The target, a cupin type-2 domain-containing protein: MSATNQPSVVGPEEGESVHLGGTRIRILEDGSTTDHRLGIGEITIAPHTEGPPQHRHAQHDEGFYVVSGTVRFTVGETTYEAPAGTLAMIPPGAPHTFANPGDEPAVLLNTFTPDLYVQYFRDLRDMIAEGRKVTPEATVAVMSRYATVPATDFA

The starting design, a 91-residue minibinder: HLTREERYELILEEFKELYPEFLEFSEEAREDIAEDESLTEEEAEDKYELLDAADELMENAFESYVENGDEIAFIMAKDYFKYLKKLFKNR

Predicted complex (target, then binder):
């Protein structure tokens, strides 16, 4: 395949979407245009929606920039109320999760350096499309493929 | 007081105990799944898939520690093994 130096432009109604309950992930950059240096998703969280259980990543830094609404980040035993304009940078090993306890949708820009964890969202979508139940065992198995584990010892 | 080399060796010794313990746990868990007649085929498959992924993660974490002194990999391996033991405990 010939290399191209063309920009990747993803408009607001474009991008592959993954729906996981009250949360939608729109994949903006899966790493294929950044030589796997960076992945980017947009996460839209419905009102009164909890995120995943707290978890840790071994191999990437993860960014969450609040585009609109307010997000509650939990890092270990500490909780942060994060209005629009807030950035939470999560280094490898740090336990974290997020939630939208408010009455309005919240939107996060989600970044991964390097890109690999974007594929986690696709694996979950594919599991659902195959008719499999999203059980704790199945979810943790998918997380484990991406150097990610549930966090257990912080509170 | 520990040098970098002394710290590496202490954690390596701990990981060398942890990893075989995990492998034994994984093998025993598979035998338990195979003998559990209360599981549907799909439920058993999900558990086997988790153990397959866990085996790979634990092996990669051990290798990352041995080759690179990756202490994050060690911390995650301990935390993960503790989680897995709780998940399979009440079978």
């Amino acid at each position: 395949m010939s290399a191209t130096n063309q920009p990747s432009v993803v408009g607001p109604e474009e991008g592959e979407s993954v729906h996981l309950g009250g949360t939608r992930i729109r994949i903006l950059e899966d790493g294929s245009t950044t030589d796997h240096r960076l992945g980017i998703g947009e996460i839209t969280i419905a009102p009164h929606t909890e995120g995943p259980p707290q978890h840790r990543h071994a191999q990437h830094d993860e960014g969450f920039y609040v585009v609109s609404g307010t997000v509650r980040f939990t890092v270990g035993e500490t909780t942060y109320e994060a209005p629009a304009g807030t950035l939470a940078m999560i280094p490898p090993g740090a336990p974290h999760t997020f939630a939208n306890p408010g009455d309005e949708p919240a939107v996060l820009l989600n970044t991964f350096t390097p890109d690999l964890y974007v594929q986690y969202f696709r694996d979950l979508r594919d599991m659902i499309a195959e008719g499999r139940k999203v059980t704790p065992e199945a979810t943790v198995a998918v997380m484990s493929r991406y150097a990610t584990v549930p966090a257990t010892d912080f509170a | 007081h520990l040098t970098r080399e002394e710290r590496y060796e202490l954690i390596l010794e701990e990981f060398k105990e942890l990893y075989p313990e995990f492998l034994e746990f994984s093998e025993e868990a598979r035998e338990d799944i195979a003998e559990d007649e209360s599981l549907t085929e799909e439920e058993a498959e999900d558990k086997y898939e988790l153990l397959d992924a866990a085996d790979e993660l634990m092996e990669n974490a051990f290798e990352s520690y041995v080759e690179n002194g990756d202490e994050i990999a060690f911390i995650m391996a301990k935390d993960y093994f503790k989680y897995l033991k709780k998940l399979f405990k009440n079978r």

The binder's second and third helices lie across a target helix around Glu137 to Ser144, the strand carrying Val149 and Pro150, and a neighbouring patch around Ala58 and Pro92. Binder Leu50, Tyr80 and Tyr83 gather around target Val140, while target Arg56, Arg132, Glu137 and Asp153 supply salt bridges. None of these binders was made or tested, so every structure and outcome here is a computed prediction.

## Round 1: Lys47Met and Ile72Leu

Binder Lys47 forms a salt bridge with target Glu137, and binder Ile72 rests on target Pro92. Does a variant with Lys47Met and Ile72Leu lose affinity? No, predicted affinity is preserved, and the starting design remains the running best.

Met47 only grazes Glu137, while Leu72 meets target Ala58, Pro92 and Gly93. Either the salt bridge matters little or the broader packing offsets its loss.

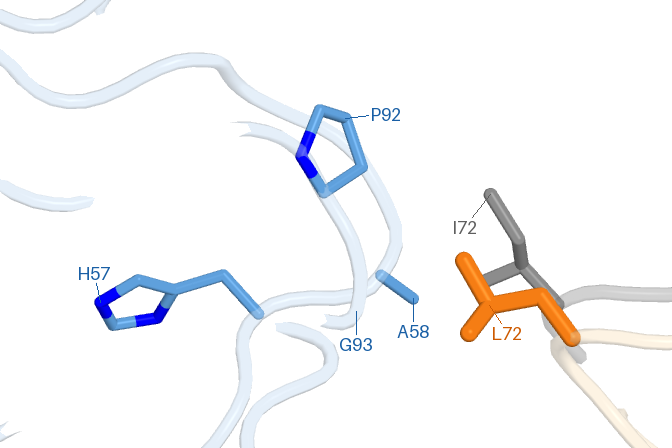
Ile72Leu beside target His57, Ala58, Pro92 and Gly93, with the old side chain gray, the new one orange and the target's residues blue. The close-ups each come from a single predicted structure, whose polar contacts are dashed; the description keeps to bonds found in a majority of the models.

## Round 2: Glu42Gln and Leu87Arg

Binder Glu42 brushes target Arg132 and Lys133, and binder Leu87 leans on target Glu137. Do Glu42Gln and Leu87Arg damage the interface? No, they are predicted to benefit binding, and both are carried forward.

Arg87 lies against target Pro136 and Glu137, forming a salt bridge with the latter, while Gln42 hardly reaches Arg132. The new charge pair is a tempting explanation, but this round cannot separate the two changes.

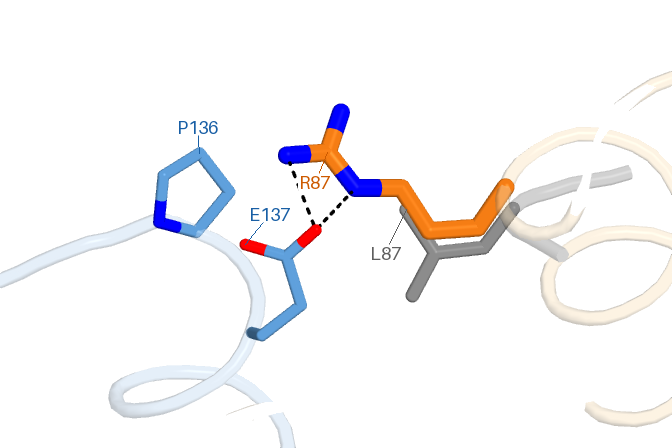
Leu87Arg beside target Pro136 and Glu137.

## Round 3: Lys47Arg and Leu57Phe

Binder Lys47 pairs with target Glu137, and binder Leu57 sits against target Ser144 and Val149. Do Lys47Arg and Leu57Phe disrupt association? No, modelled association is promoted, and both join the running best.

Arg47 keeps the salt bridge and adds packing against Glu137, while Phe57 covers target Ala147 and Val149. A ring plausibly suits that nonpolar patch, though either change could be responsible.

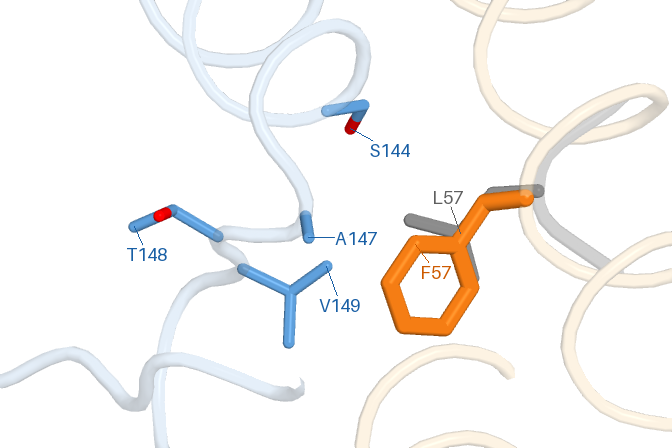
Leu57Phe beside target Ser144, Ala147, Thr148 and Val149.

## Round 4: Ala53Val and Lys82Tyr

Binder Ala53 nestles against target Ala141, and binder Lys82 forms a salt bridge with target Asp153. Which way do Ala53Val and Lys82Tyr shift affinity? Sharply downward in the prediction, so neither is kept.

Val53 now meets target Ser144 and Arg145, and Tyr82 leaves Asp153 for target Thr152. Branched valine may be too bulky where the helices approach, and removing a positive charge near Asp153 may also hurt.

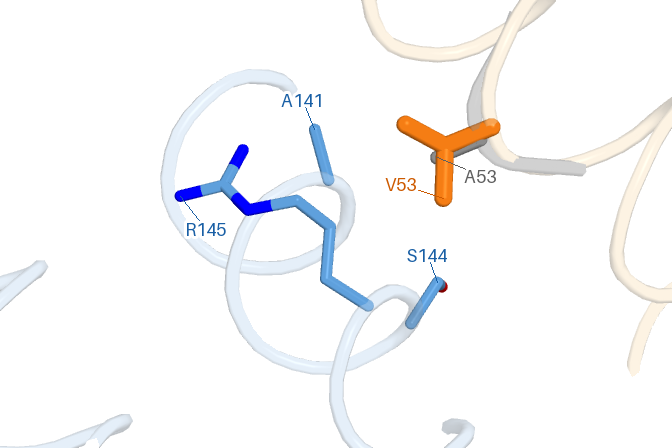
Ala53Val beside target Ala141, Ser144 and Arg145.

## Round 5: Gln42Asp and Glu49Tyr

Target Arg132 has a glancing contact with binder Gln42 and a salt bridge with binder Glu49. Would a variant with Gln42Asp and Glu49Tyr bind any differently from the running best? Yes, it is predicted to bind more weakly, and it is set aside.

Asp42 makes no lasting contact. Tyr49 lies along target Ala141, Val142 and Arg145, hydrogen bonding to the last, but that may not repay the lost salt bridge.

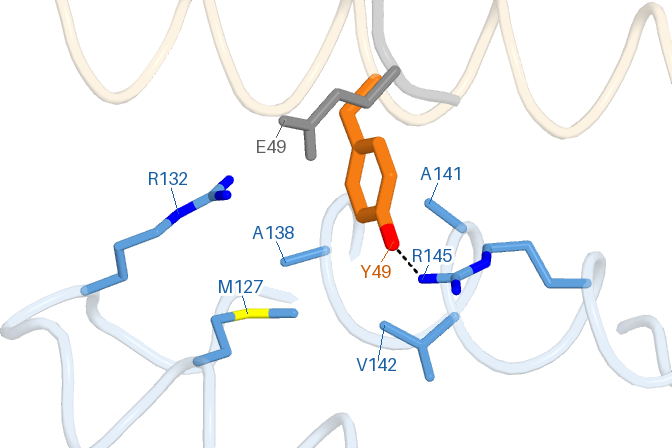
Glu49Tyr with target residues including Arg132, Ala141, Val142 and Arg145.

## Round 6: Asp46Asn and Tyr80Trp

Binder Asp46 pairs with target Arg132 and hydrogen bonds to target Thr135. Binder Tyr80 sits among target Val140, Ser144, Val149 and Pro150, hydrogen bonding to the serine. Do Asp46Asn and Tyr80Trp sacrifice binding strength? Yes, a great deal of predicted strength is lost, and both are dropped.

This variant cannot be placed reliably on the target, so there are no new contacts to interpret. A missing charge and an oversized ring are both possible causes.

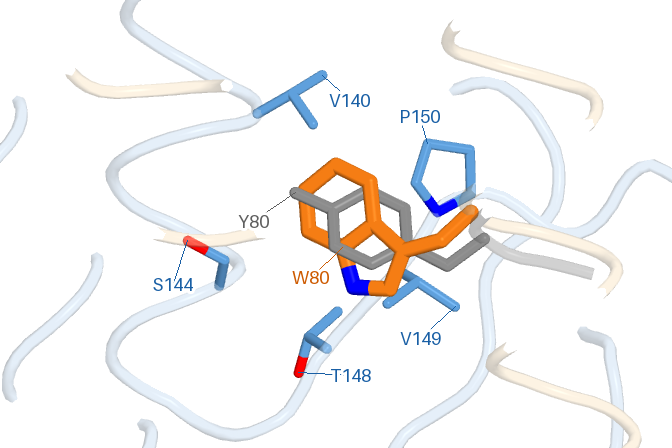
Tyr80Trp with target Val140, Ser144, Thr148, Val149 and Pro150.

## Round 7: Gln42Glu and Tyr80Leu

Binder Gln42 skims target Arg132, while binder Tyr80 spans the target's helix and strand. Does a variant with Gln42Glu and Tyr80Leu lose affinity? Yes, predicted affinity is lost, and the running best stands.

Of the tyrosine's partners, Leu80 keeps only target Val149, and Glu42 stays at the fringe near target Arg132 and Lys133. Leucine probably underfills the space, although the change at 42 may contribute.

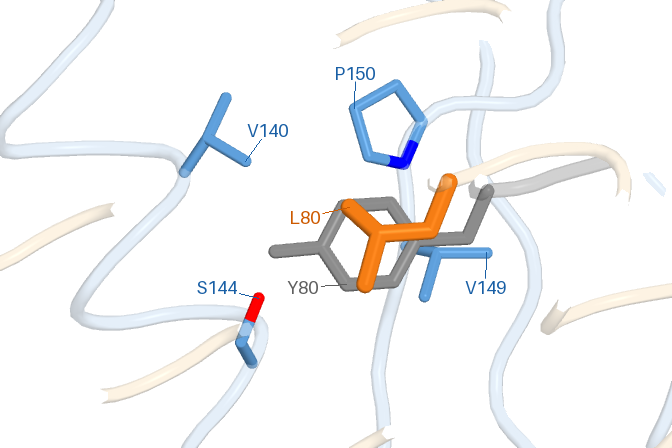
Tyr80Leu beside target Val140, Ser144, Val149 and Pro150.

## Round 8: Phe57Trp and Tyr80Phe

Binder Phe57 covers target Ala147 and Val149, and binder Tyr80 hydrogen bonds to target Ser144. Do Phe57Trp and Tyr80Phe damage the interface? No, binding is expected to hold, but without a gain neither is kept.

Phe80 loses Ser144 but retains target Val140, Val149 and Pro150, while Trp57 adds target Ala58 and Ser144. This suggests the ring at 80 matters more than its hydroxyl, unless the tryptophan masks a loss.

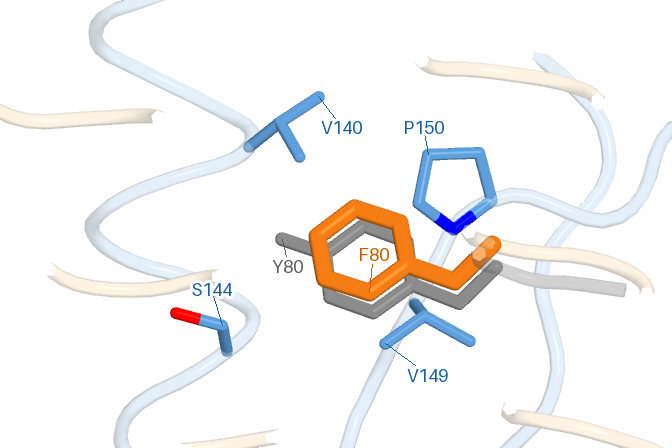
Tyr80Phe beside target Val140, Ser144, Val149 and Pro150.

## Round 9: Arg47Thr and Lys82Leu

Binder Arg47 and Lys82 form salt bridges with target Glu137 and Asp153, respectively. Do Arg47Thr and Lys82Leu disrupt association? Yes, modelled association is disrupted, and both are discarded.

Thr47 scarcely reaches Glu137, and Leu82 only brushes target Thr152 and Asp153. Taking long, positive side chains away from both acidic residues at once is the likely cost.

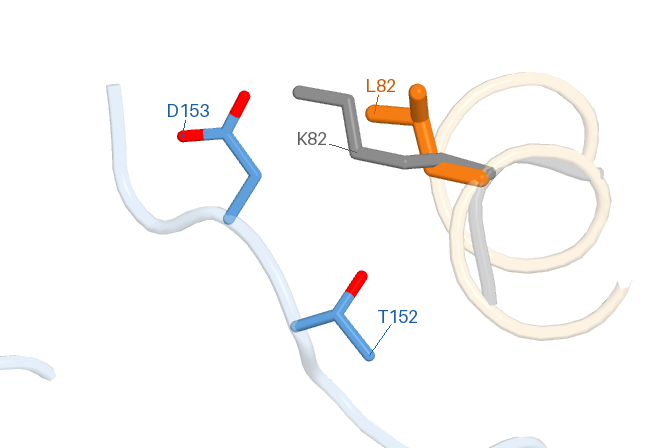
Lys82Leu beside target Thr152 and Asp153.

## Round 10: Ile33Val and Met76Ala

Binder Ile33, in the first helix, has no stable target contact, while binder Met76 presses on target Arg56, His57 and Ala58. Which way do Ile33Val and Met76Ala shift affinity? Upward: predicted affinity rises, and both are carried forward.

Val33 stays off the interface and Ala76 makes only faint contacts, but binder Ile72 now reaches target Ala58, Ile75 reaches target Arg56, and Phe57 reaches target Ser144. Trimming the methionine may let its neighbours settle closer, though an effect of Val33 cannot be excluded.

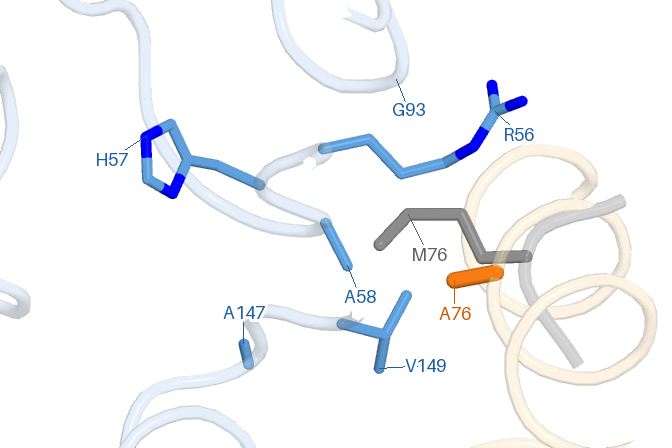
Met76Ala with target residues including Arg56, His57, Ala58 and Val149.

## Round 11: Tyr65Val and Arg87Lys

Binder Tyr65 makes no lasting target contact, while binder Arg87 touches target Pro136 and pairs with target Glu137. Would Tyr65Val and Arg87Lys leave binding any different? No, predicted binding is essentially the same, and the running best is unchanged.

Lys87 rests on Glu137 and preserves the salt bridge, and Val65 stays off the target. Swapping one positive side chain for another seems to matter little here.

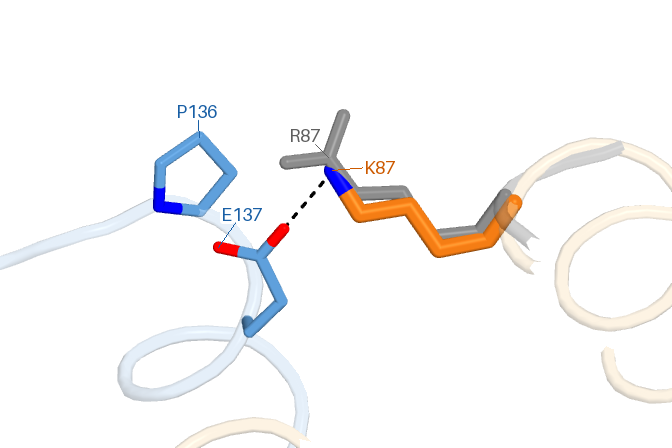
Arg87Lys beside target Pro136 and Glu137.

## Round 12: Lys82Arg

Binder Lys82 still forms its salt bridge with target Asp153. Does Lys82Arg sacrifice binding strength? No, computed strength is preserved, and lysine stays.

Arg82 trades the salt bridge for packing against Asp153 and a hydrogen bond to target Thr152, while binder Asp79 loses a backbone hydrogen bond to that threonine. These shifts may roughly cancel.

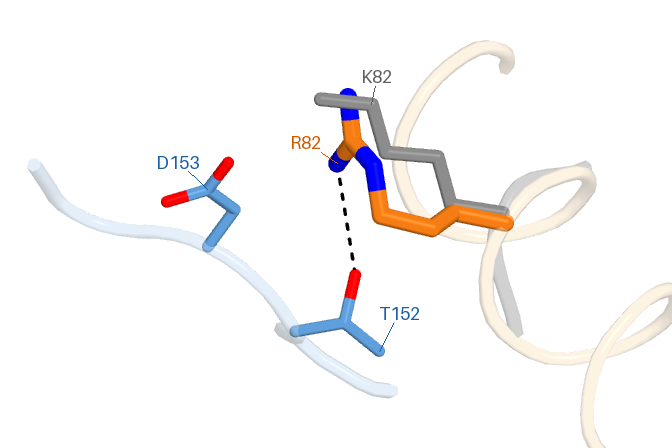
Lys82Arg beside target Thr152 and Asp153.

## Round 13: Arg87Leu

Binder Arg87 lies against target Pro136 and forms a salt bridge with target Glu137. Does Arg87Leu, which restores the starting residue, lose affinity? No, it gains predicted affinity and becomes the running best.

Leu87 simply rests on Glu137, and the contacts do not readily explain the gain. This single change does suggest that round 2 owed its improvement to Glu42Gln, though other positions have changed since.

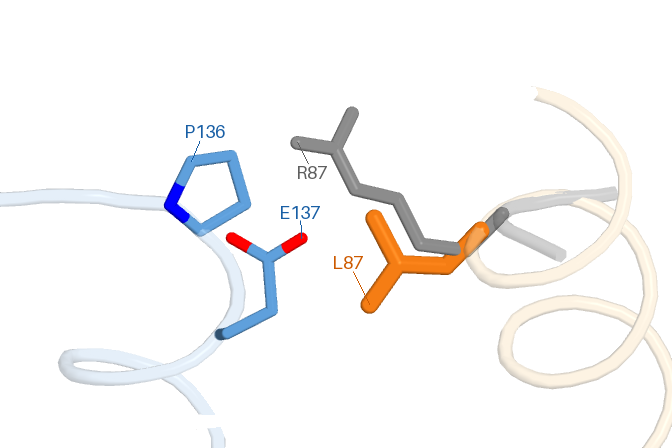
Arg87Leu beside target Pro136 and Glu137.

## Round 14: Leu50Gln and Leu87Phe

Binder Leu50 fits against target Glu137, Val140 and Ala141, and binder Leu87 also touches Glu137. Do Leu50Gln and Leu87Phe damage the interface? Yes, predicted binding suffers badly, and neither is kept.

Gln50 loses Val140, Phe87 stays on Glu137, and binder Asp46 ends up near that like-charged glutamate. Putting a polar amide on a nonpolar patch is a likely cause, although the bulkier ring may share the blame.

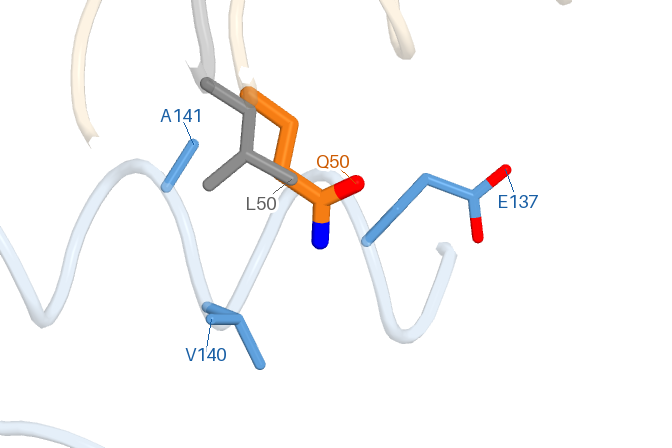
Leu50Gln beside target Glu137, Val140 and Ala141.

## Round 15: Tyr80Leu and Tyr83Phe

Binder Tyr80 and Tyr83 share target Val140 and Pro150; the first also touches target Ser144 and Val149, the second target Thr152. Do Tyr80Leu and Tyr83Phe disrupt association? Yes, modelled association weakens, and the running best stands.

Leu80 again keeps only Val149, and Phe83 loses Thr152. The echo of round 7 points toward leucine fitting poorly at 80, though neither round tests it alone.

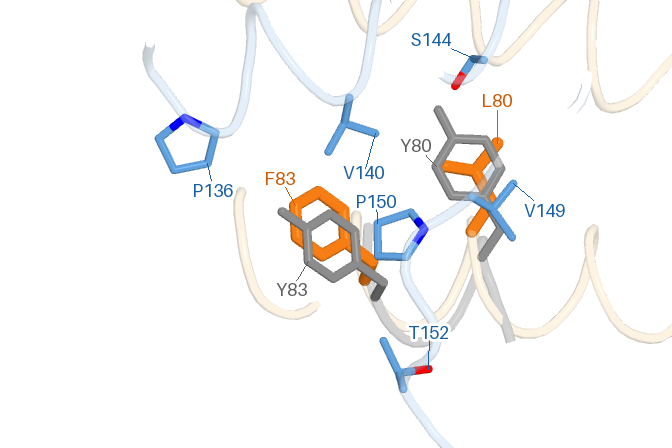
Tyr80Leu and Tyr83Phe with target Pro136, Val140, Ser144, Val149, Pro150 and Thr152.

## Round 16: Ile75Leu and Ala76Met

Binder Ile75 now only grazes target Arg56, and binder Ala76 lightly touches target Arg56, Ala58 and Val149. Which way do Ile75Leu and Ala76Met shift affinity? Downward: predicted affinity drops, and both are rejected.

Leu75 leans on Arg56, and Met76 regains target Arg56, His57 and Ala58. Meanwhile, binder Phe57 loses its packing against Ala58, as does binder Tyr80 against target Ser144. Together with round 10, this suggests methionine gets in the way of better contacts nearby.

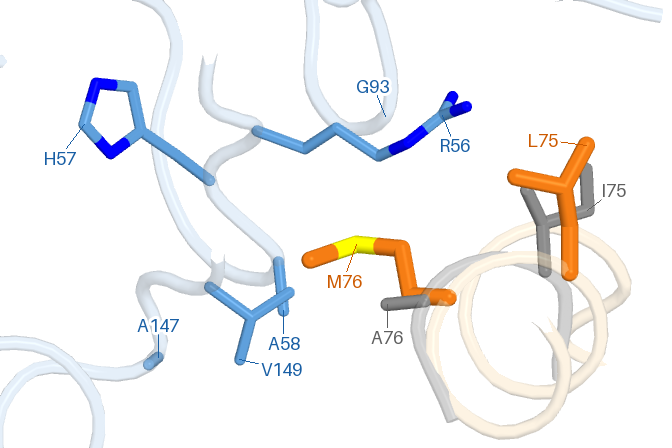
Ile75Leu and Ala76Met with target residues including Arg56, His57, Ala58 and Val149.

## What this target wants

The overall best design comes from round 13 and is predicted to bind far better than the start. It carries Ile33Val, Glu42Gln, Lys47Arg, Leu57Phe and Met76Ala, and its interface is modelled with confidence.

Its sequence: HLTREERYELILEEFKELYPEFLEFSEEAREDVAEDESLTEQEAEDRYELLDAADEFMENAFESYVENGDEIAFIAAKDYFKYLKKLFKNR

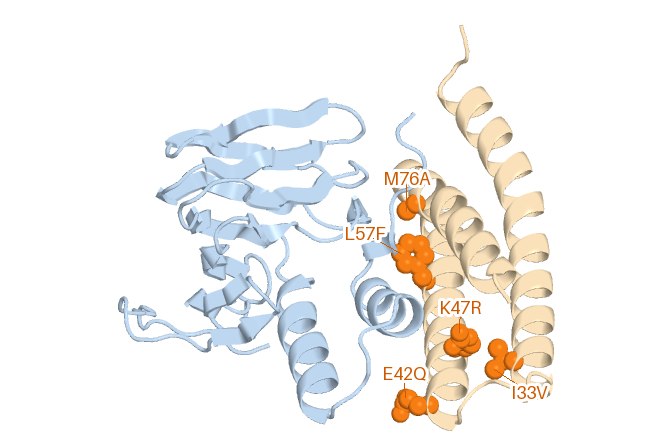
The final complex, with the target pale blue, the binder pale orange and the side chains that differ from the start as orange spheres.

The predictions favor a nonpolar core, with binder Leu50 on target Val140 and Ala141, and aromatic rings at binder positions 57, 80 and 83 covering target Val140, Ala147, Val149 and Pro150. Position 80 appears to need a ring the size of tyrosine or phenylalanine. Small side chains are favored at binder positions 53 and 76.

Around that core, the favored designs match charges: binder Asp46 and Glu49 face target Arg132, Asp79 faces target Arg56, Arg47 faces target Glu137, and lysine or arginine at 82 lies near target Asp153. Not every salt bridge pays, however, since leucine is predicted to beat arginine at binder position 87.

The predictions argue against a polar residue at binder position 50, extra bulk at 53 or 76, leucine or tryptophan at 80, and removing the charges at 46, 49 or 82. Each of those warnings comes from paired changes, so the blame on any single position remains an inference.